Scientist: The target is a response regulator from Zetaproteobacteria, with this sequence: MEIKTLIIDDEDSVQSILAAFLNRYVTEKGMESNVESMSDPIQSLFELTTHGNQYQLILLDVRIPKLSGDEIYSSIEQVNPDILDRIMFVTGYPEDLHERFPDKTFNILQKPFRYNTFAEKLDALLKI

The starting binder is a nanobody: QVQLQESGGGLVQPGGSLRLSCAASGDLSNLYAMGWYRQSPGKQRELVATIITALSPPHVYSVKGRFTISRENAKNAWYLQMNSLKPEDTGVYYCHAVLRSGTESWGQGTQVTVSS

Modelled complex:
């Protein structure tokens, strides 16, 4: 089983850590991953709204310059809502999401994070 | 339906510039985004630039700072200005439109060749 993943974060080091943790996670589960990374939020919004259904997992940073992750979520809700359940927010500021969307719950991986927390959050999101 | 026709491709020396044009016709009343893709030899088609027109203000992306997408207000045309061209920019460039329904339209493609 292959998990096609999009990582959206403007920091290369965060992208690398998430990719490494995902590779470890899928190896431990006897699965494979296919990871794409983007740092530009507008490119990411376009990809998710036009071709987002190909991804089983979306790791989305909330605070990206020009267009934040919560703004990306709002746009996806309008245009391609079927992928919303596949989004894991990766953020040091989870209150940004609560303030913007007080009536919604989200899959959140709070920065800083350790592998065990990453794996638990993925188990819950992927229902495995 | 939406029909797209590219123009402006050709042979250019490294460091040169080209301006690609996309003329669109048909029903554009529910346009979500307009843009450009390219396909380099031996590679997959990739996004070069887009304008997400369904957002206010429209959101603009370009893969290179050397490339600029623009449109003319009240016209069914958009452009890709490509400056400081390099041999790796060689490929077929397609204009692209997406409607809010998810329907995608593609042009036939125009060849850009950057070679000395």

Where do they meet?

Colleague: Nothing here is measured in a lab: the structures and the effect of every mutation are computed. Numbering runs sequentially along each chain, with no antibody scheme. The target site includes a helical stretch bearing Ile42, Gln43, Leu45, Phe46, Thr49 and Thr50, another bearing Ser75, Gln78 and Val79, and nearby loops.

Binder Ala33, Leu47, Thr50 and Ile52 gather around target Phe46. The binder's Tyr32 lies against target Thr49, Thr50 and Val79, while its His59 and Tyr61 cover target Ile42.

Scientist: Each step mutates the incumbent, the best binder so far. What is the expected affinity change for Ser101Thr + Gly102Arg?

Colleague: A large increase, making this the incumbent. Neither CDR3 position had a steady contact before, and Thr101 still has none. Arg102, however, hydrogen-bonds to the backbone of target Val79 and to target Asn80, which it also rests against. Its long reach and hydrogen-bond donors probably explain the gain, though the mutations aren't tested separately.

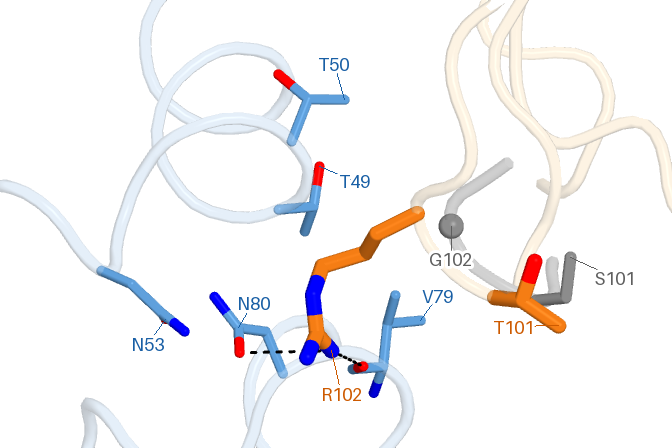
Gly102Arg and Ser101Thr near target Val79 and Asn80, with old side chains gray, new ones orange and target residues blue. Only one of the repeated predictions is pictured each time, with dashes for its possible hydrogen bonds; the text follows the consensus of the predictions, so the two can differ.

Scientist: What's the binding verdict on Ala33Ser + Val98Leu + Arg102Gly?

Colleague: Unfavorable: much weaker predicted binding, with no reliable placement on the target. Glycine cannot supply the arginine's hydrogen bonds, serine adds polarity beside target Phe46, and leucine adds bulk where Val98 met target Thr50. Any of these could contribute.

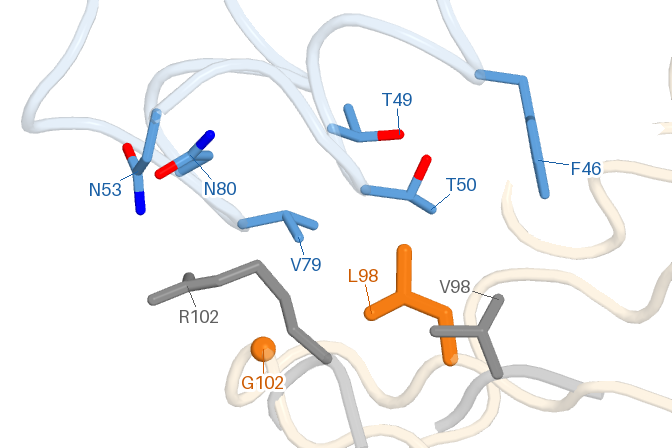
Arg102Gly and Val98Leu, with target Thr50, Val79 and Asn80.

Scientist: Does Ile52Thr + Val98Ala sacrifice binding strength?

Colleague: No, predicted strength is about preserved, though the incumbent stays. Ile52 in CDR2 lay against target Leu45 and Phe46, whereas threonine only grazes Ile42 and Leu45. Ala98 likewise scarcely reaches target Thr50. New contacts may compensate: binder Leu55 meets target Leu45, and the backbone of binder Ala54 hydrogen-bonds to target Ser75.

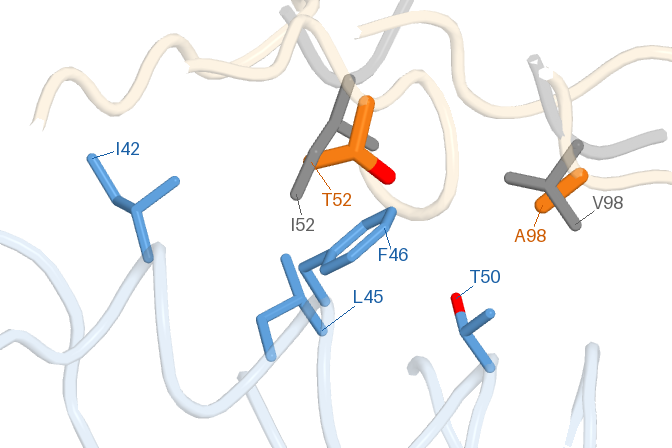
Ile52Thr and Val98Ala, with target Ile42, Leu45, Phe46 and Thr50.

Scientist: Is binding preserved, improved, or reduced following Ala33Phe?

Colleague: Sharply reduced, in the prediction. The alanine's methyl group, in CDR1, sat against target Phe46, and the variant has no dependable bound arrangement. Perhaps a ring doesn't fit among the present neighbors.

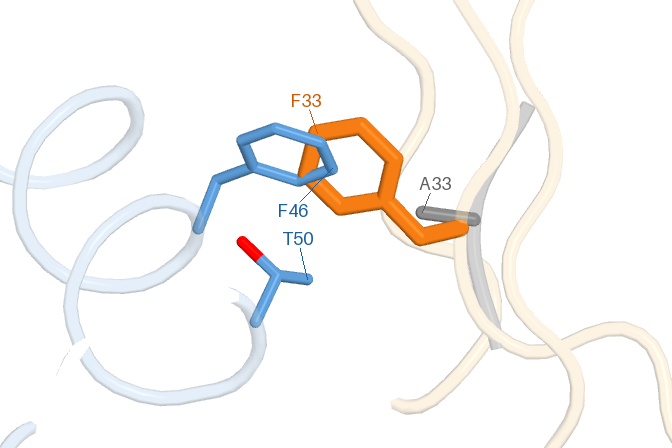
Ala33Phe laid onto the earlier design's pose, beside target Phe46 and Thr50.

Scientist: How is affinity expected to change with Tyr32Lys + Thr50Glu?

Colleague: It falls steeply, and no convincing complex emerges. Tyr32 gave target Thr49 and Val79 a ring to lean on, and binder Thr50 touched target Phe46. Both replacements are charged, and burying charges against these surfaces is probably costly.

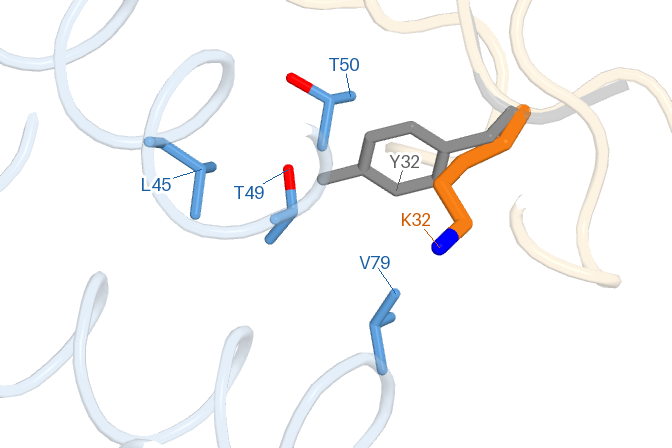
Tyr32Lys laid onto the earlier pose, with target Thr49, Thr50 and Val79.

Scientist: What's the verdict on Ile52Leu + Arg102Tyr + Glu104Phe?

Colleague: Unfavorable: far weaker computed binding, with the binder's position uncertain. Aromatic rings replace two hydrogen-bonding CDR3 residues, Arg102, which reached target Val79 and Asn80, and Glu104, which reached target His51. Losing those bonds may matter, but I can't exclude the altered branching at binder position 52.

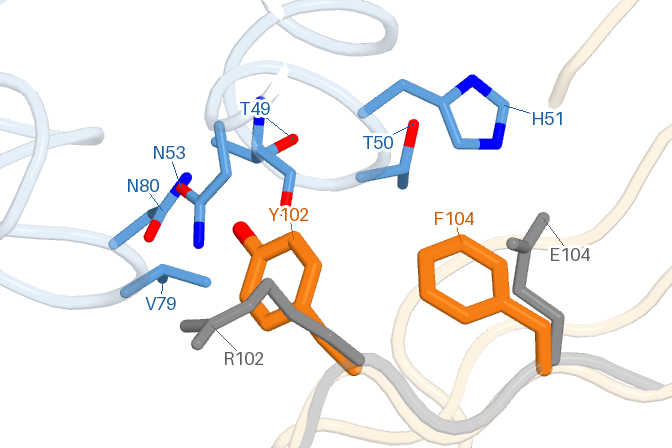
Arg102Tyr and Glu104Phe laid onto the earlier pose, with target His51, Val79 and Asn80.

Scientist: Does Tyr32Thr + Val98Ala + Glu104Leu cost binding strength?

Colleague: Yes, a great deal of predicted strength, and there is no trustworthy structure to inspect. Val98Ala was tolerated alongside Ile52Thr, so suspicion falls more on the others. Threonine offers target Thr49 and Val79 less surface than tyrosine, and leucine's side chain cannot hydrogen-bond to target His51.

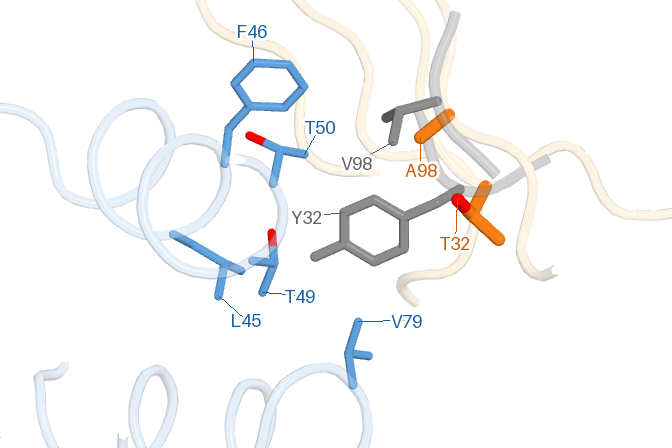
Tyr32Thr and Val98Ala laid onto the earlier pose, with target Thr49, Thr50 and Val79.

Scientist: After Tyr32Leu + Ile52Glu + His96Leu, is binding preserved, improved, or reduced?

Colleague: Reduced, as modelled. Leu32 keeps target Thr50 and Val79 but lets go of Thr49, and Leu96 only brushes target Phe46, where the histidine sat firmly. Glu52 gains hydrogen bonds to target Thr49 and the Phe46 backbone. However, binder His59 loses target Ile42 and binder Tyr61 loses target Gln43, so the new bonds apparently don't cover the losses.

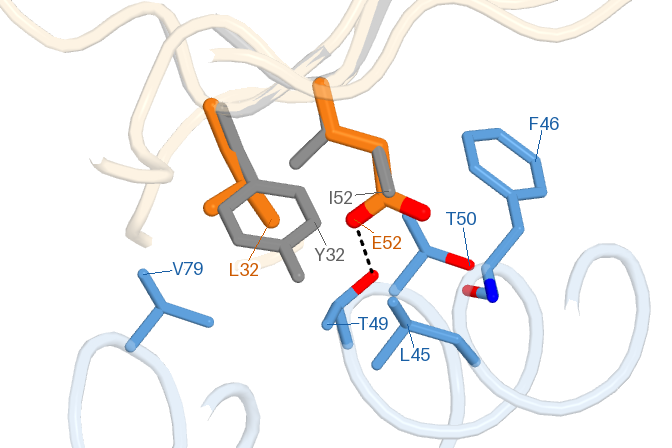
Tyr32Leu and Ile52Glu near target Phe46, Thr49 and Val79, with the old binder laid onto the new pose.

Scientist: What affinity change is expected for Tyr32Leu + Ile52Phe + Leu55Phe?

Colleague: A large decrease. Leu32 retains only target Val79, giving up Thr49 and Thr50. Yet Phe52 adds target Thr49 to its partners, and Phe55 settles against target Leu45 and Ser75, which leucine hardly reached. Losing the ring at binder position 32 may hurt, but the contacts don't explain so large a drop.

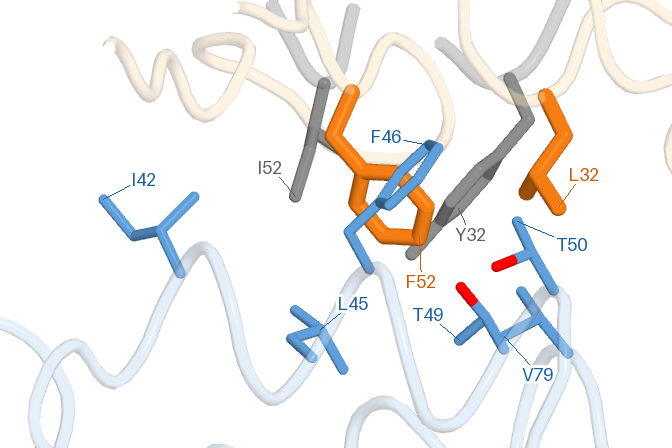
Ile52Phe and Tyr32Leu, with target Leu45, Phe46, Thr49 and Val79.

Scientist: What's the binding verdict on Tyr32Phe?

Colleague: Favorable: stronger predicted binding, and a new incumbent. Without its hydroxyl, the ring gives up the hydrogen bond to target Thr49 but still lies against Thr49 and Val79, and it trades target Thr50 for Leu45. This spot seems to value a nonpolar ring above that bond.

Elsewhere, binder Leu55 gains target Leu67, and binder His59 hydrogen-bonds to the backbone of target Lys66. The binder's Ile52 and Glu104 lose their respective links to target Phe46 and His51.

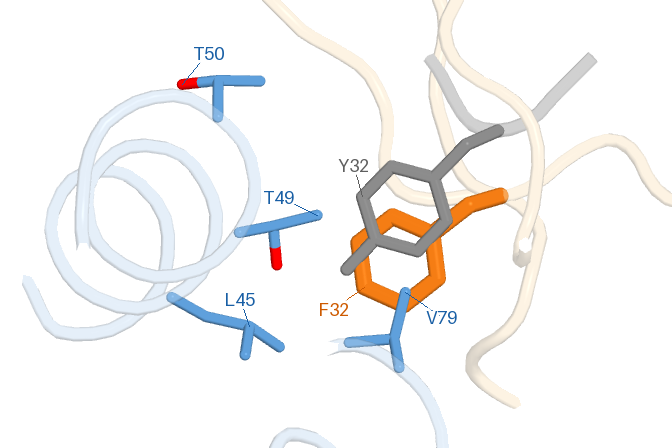
Tyr32Phe, with target Leu45, Thr49, Thr50 and Val79.

Scientist: Does Ala33Phe + Ala54Glu sacrifice binding strength?

Colleague: Yes, predicted strength drops sharply, leaving no clear docking position. Ala54 had no stable target contact, so the glutamate's role is unclear. As before, a ring replacing the methyl beside target Phe46 may be hard to accommodate in these surroundings.

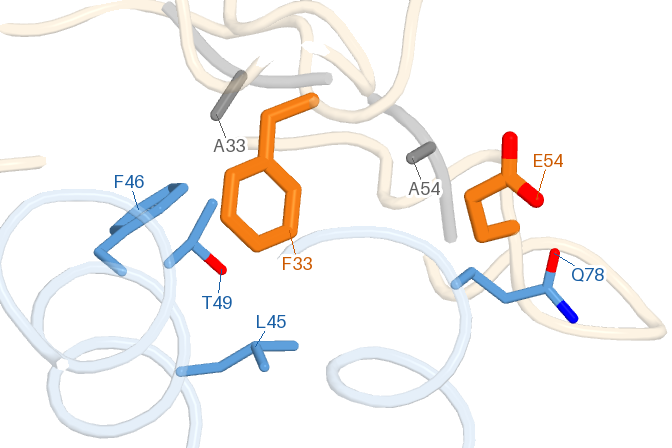
Ala33Phe and Ala54Glu, with target Leu45, Phe46, Thr49 and Gln78.

Scientist: Is binding preserved, improved, or reduced following Phe32Tyr + Arg100Leu + Arg102Gly?

Colleague: Greatly reduced, by prediction. Tyr32 recovers its hydrogen bond to target Thr49 but leaves Leu45. Leu100 lacks the arginine's bond to target Gln78, and Gly102 gives up the hold on target Thr49, Val79 and Asn80. That fits a role for Arg102, although the step also undoes the helpful Tyr32Phe.

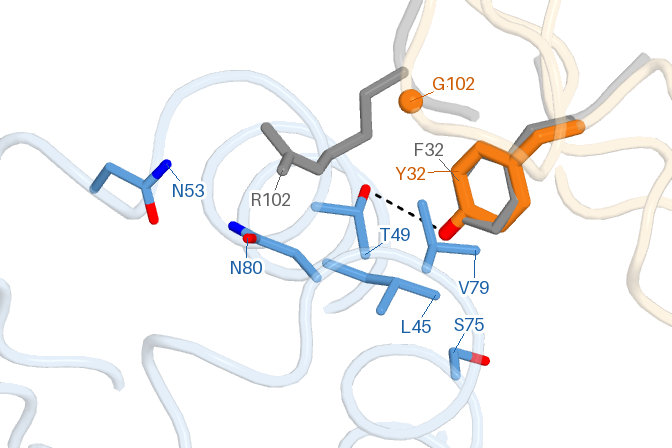
Phe32Tyr and Arg102Gly, with target Leu45, Thr49, Val79 and Asn80.

Scientist: What is the expected affinity change for Ala33Phe + Ile52Tyr + Pro58Asp?

Colleague: An increase, and all three mutations enter the incumbent. Phe33 touches target Leu45 as well as Phe46. Tyr52 keeps the isoleucine's contacts with target Ile42 and Leu45, extends to Leu67 and hydrogen-bonds to Ser75. Asp58, like the proline, has no lasting contact. Meanwhile, binder Phe32 leaves target Leu45, and binder Leu55 leaves target Leu67.

Ala33Phe fared badly in both steps that kept Ile52 and Pro58, so its effect appears to depend on its neighbors. Tyr52 may make room for it, or removing the proline may let CDR2 adjust.

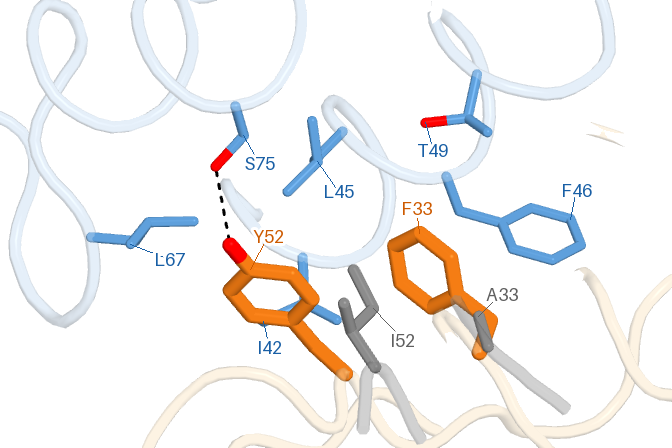
Ile52Tyr and Ala33Phe, with target Ile42, Leu45, Phe46, Leu67 and Ser75.

Scientist: What's the verdict on Phe33Asn + Glu104Gln?

Colleague: Unfavorable: much weaker modelled binding, without a credible bound structure. Glu104 only skimmed target Thr50, so the likelier cause is a polar amide replacing the ring against target Leu45 and Phe46.

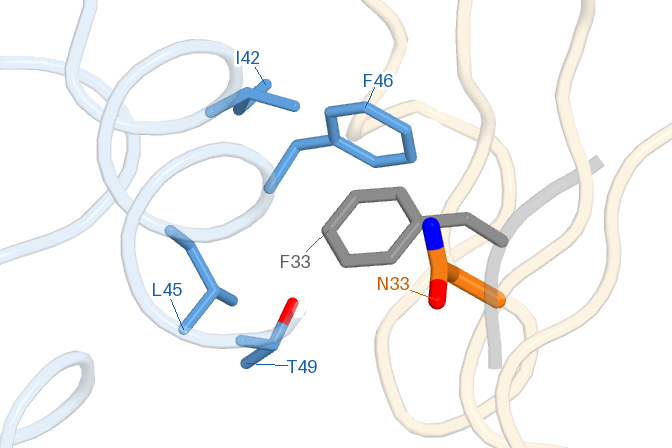
Phe33Asn, with target Ile42, Leu45, Phe46 and Thr49.

Scientist: Does Arg100Phe + Glu104His give up binding strength?

Colleague: Yes, the predicted loss is large. Phe100 rests on target Val79, as Arg100 does in the incumbent. His104 moves onto target Thr50, while binder Val98 loses that contact. These modest shifts don't account for the outcome.

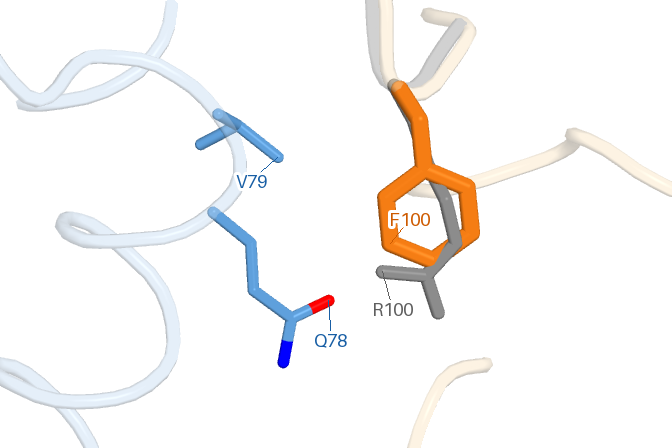
Arg100Phe, with target Gln78 and Val79.

Scientist: Which design comes out best overall?

Colleague: The one carrying Tyr32Phe + Ala33Phe + Ile52Tyr + Pro58Asp + Ser101Thr + Gly102Arg. It has a confidently modelled interface and is predicted to bind far better than the start: QVQLQESGGGLVQPGGSLRLSCAASGDLSNLFFMGWYRQSPGKQRELVATIYTALSPDHVYSVKGRFTISRENAKNAWYLQMNSLKPEDTGVYYCHAVLRTRTESWGQGTQVTVSS

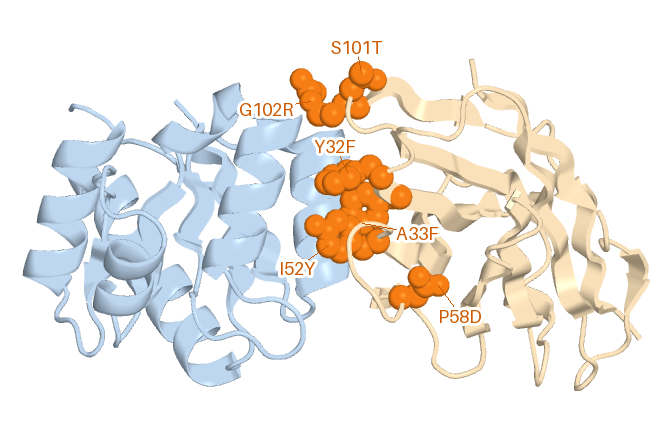
The whole final complex, with the target pale blue, the binder pale orange and side chains that differ from the start as orange spheres.

Scientist: So what does this target want from a binder?

Colleague: The predictions favor an aromatic center with hydrogen bonds around its rim. Target Phe46 is enclosed by binder Phe33, Tyr37, Leu47, Thr50 and His96. At binder position 32, they favor phenylalanine against target Thr49 and Val79, the only gain traced to a single mutation. Binder Phe33 is favored only in the combination with Asp58 and Tyr52, whose ring covers target Ile42, Leu45 and Leu67.

At the rim, they favor a long hydrogen-bond donor, Arg102, reaching target Asn80 and the Val79 backbone. Binder His59 and Tyr61 hold the side around target Ile42, though no step tests them.

They disfavor variants that remove the ring at binder position 32, put a small polar residue at 33, or replace Arg100, Arg102 or Glu104. Variants with glutamate at binder position 50 or 52, beside target Phe46, also fare worse. All those warnings come from combined mutations, so the blame on any one residue remains an inference.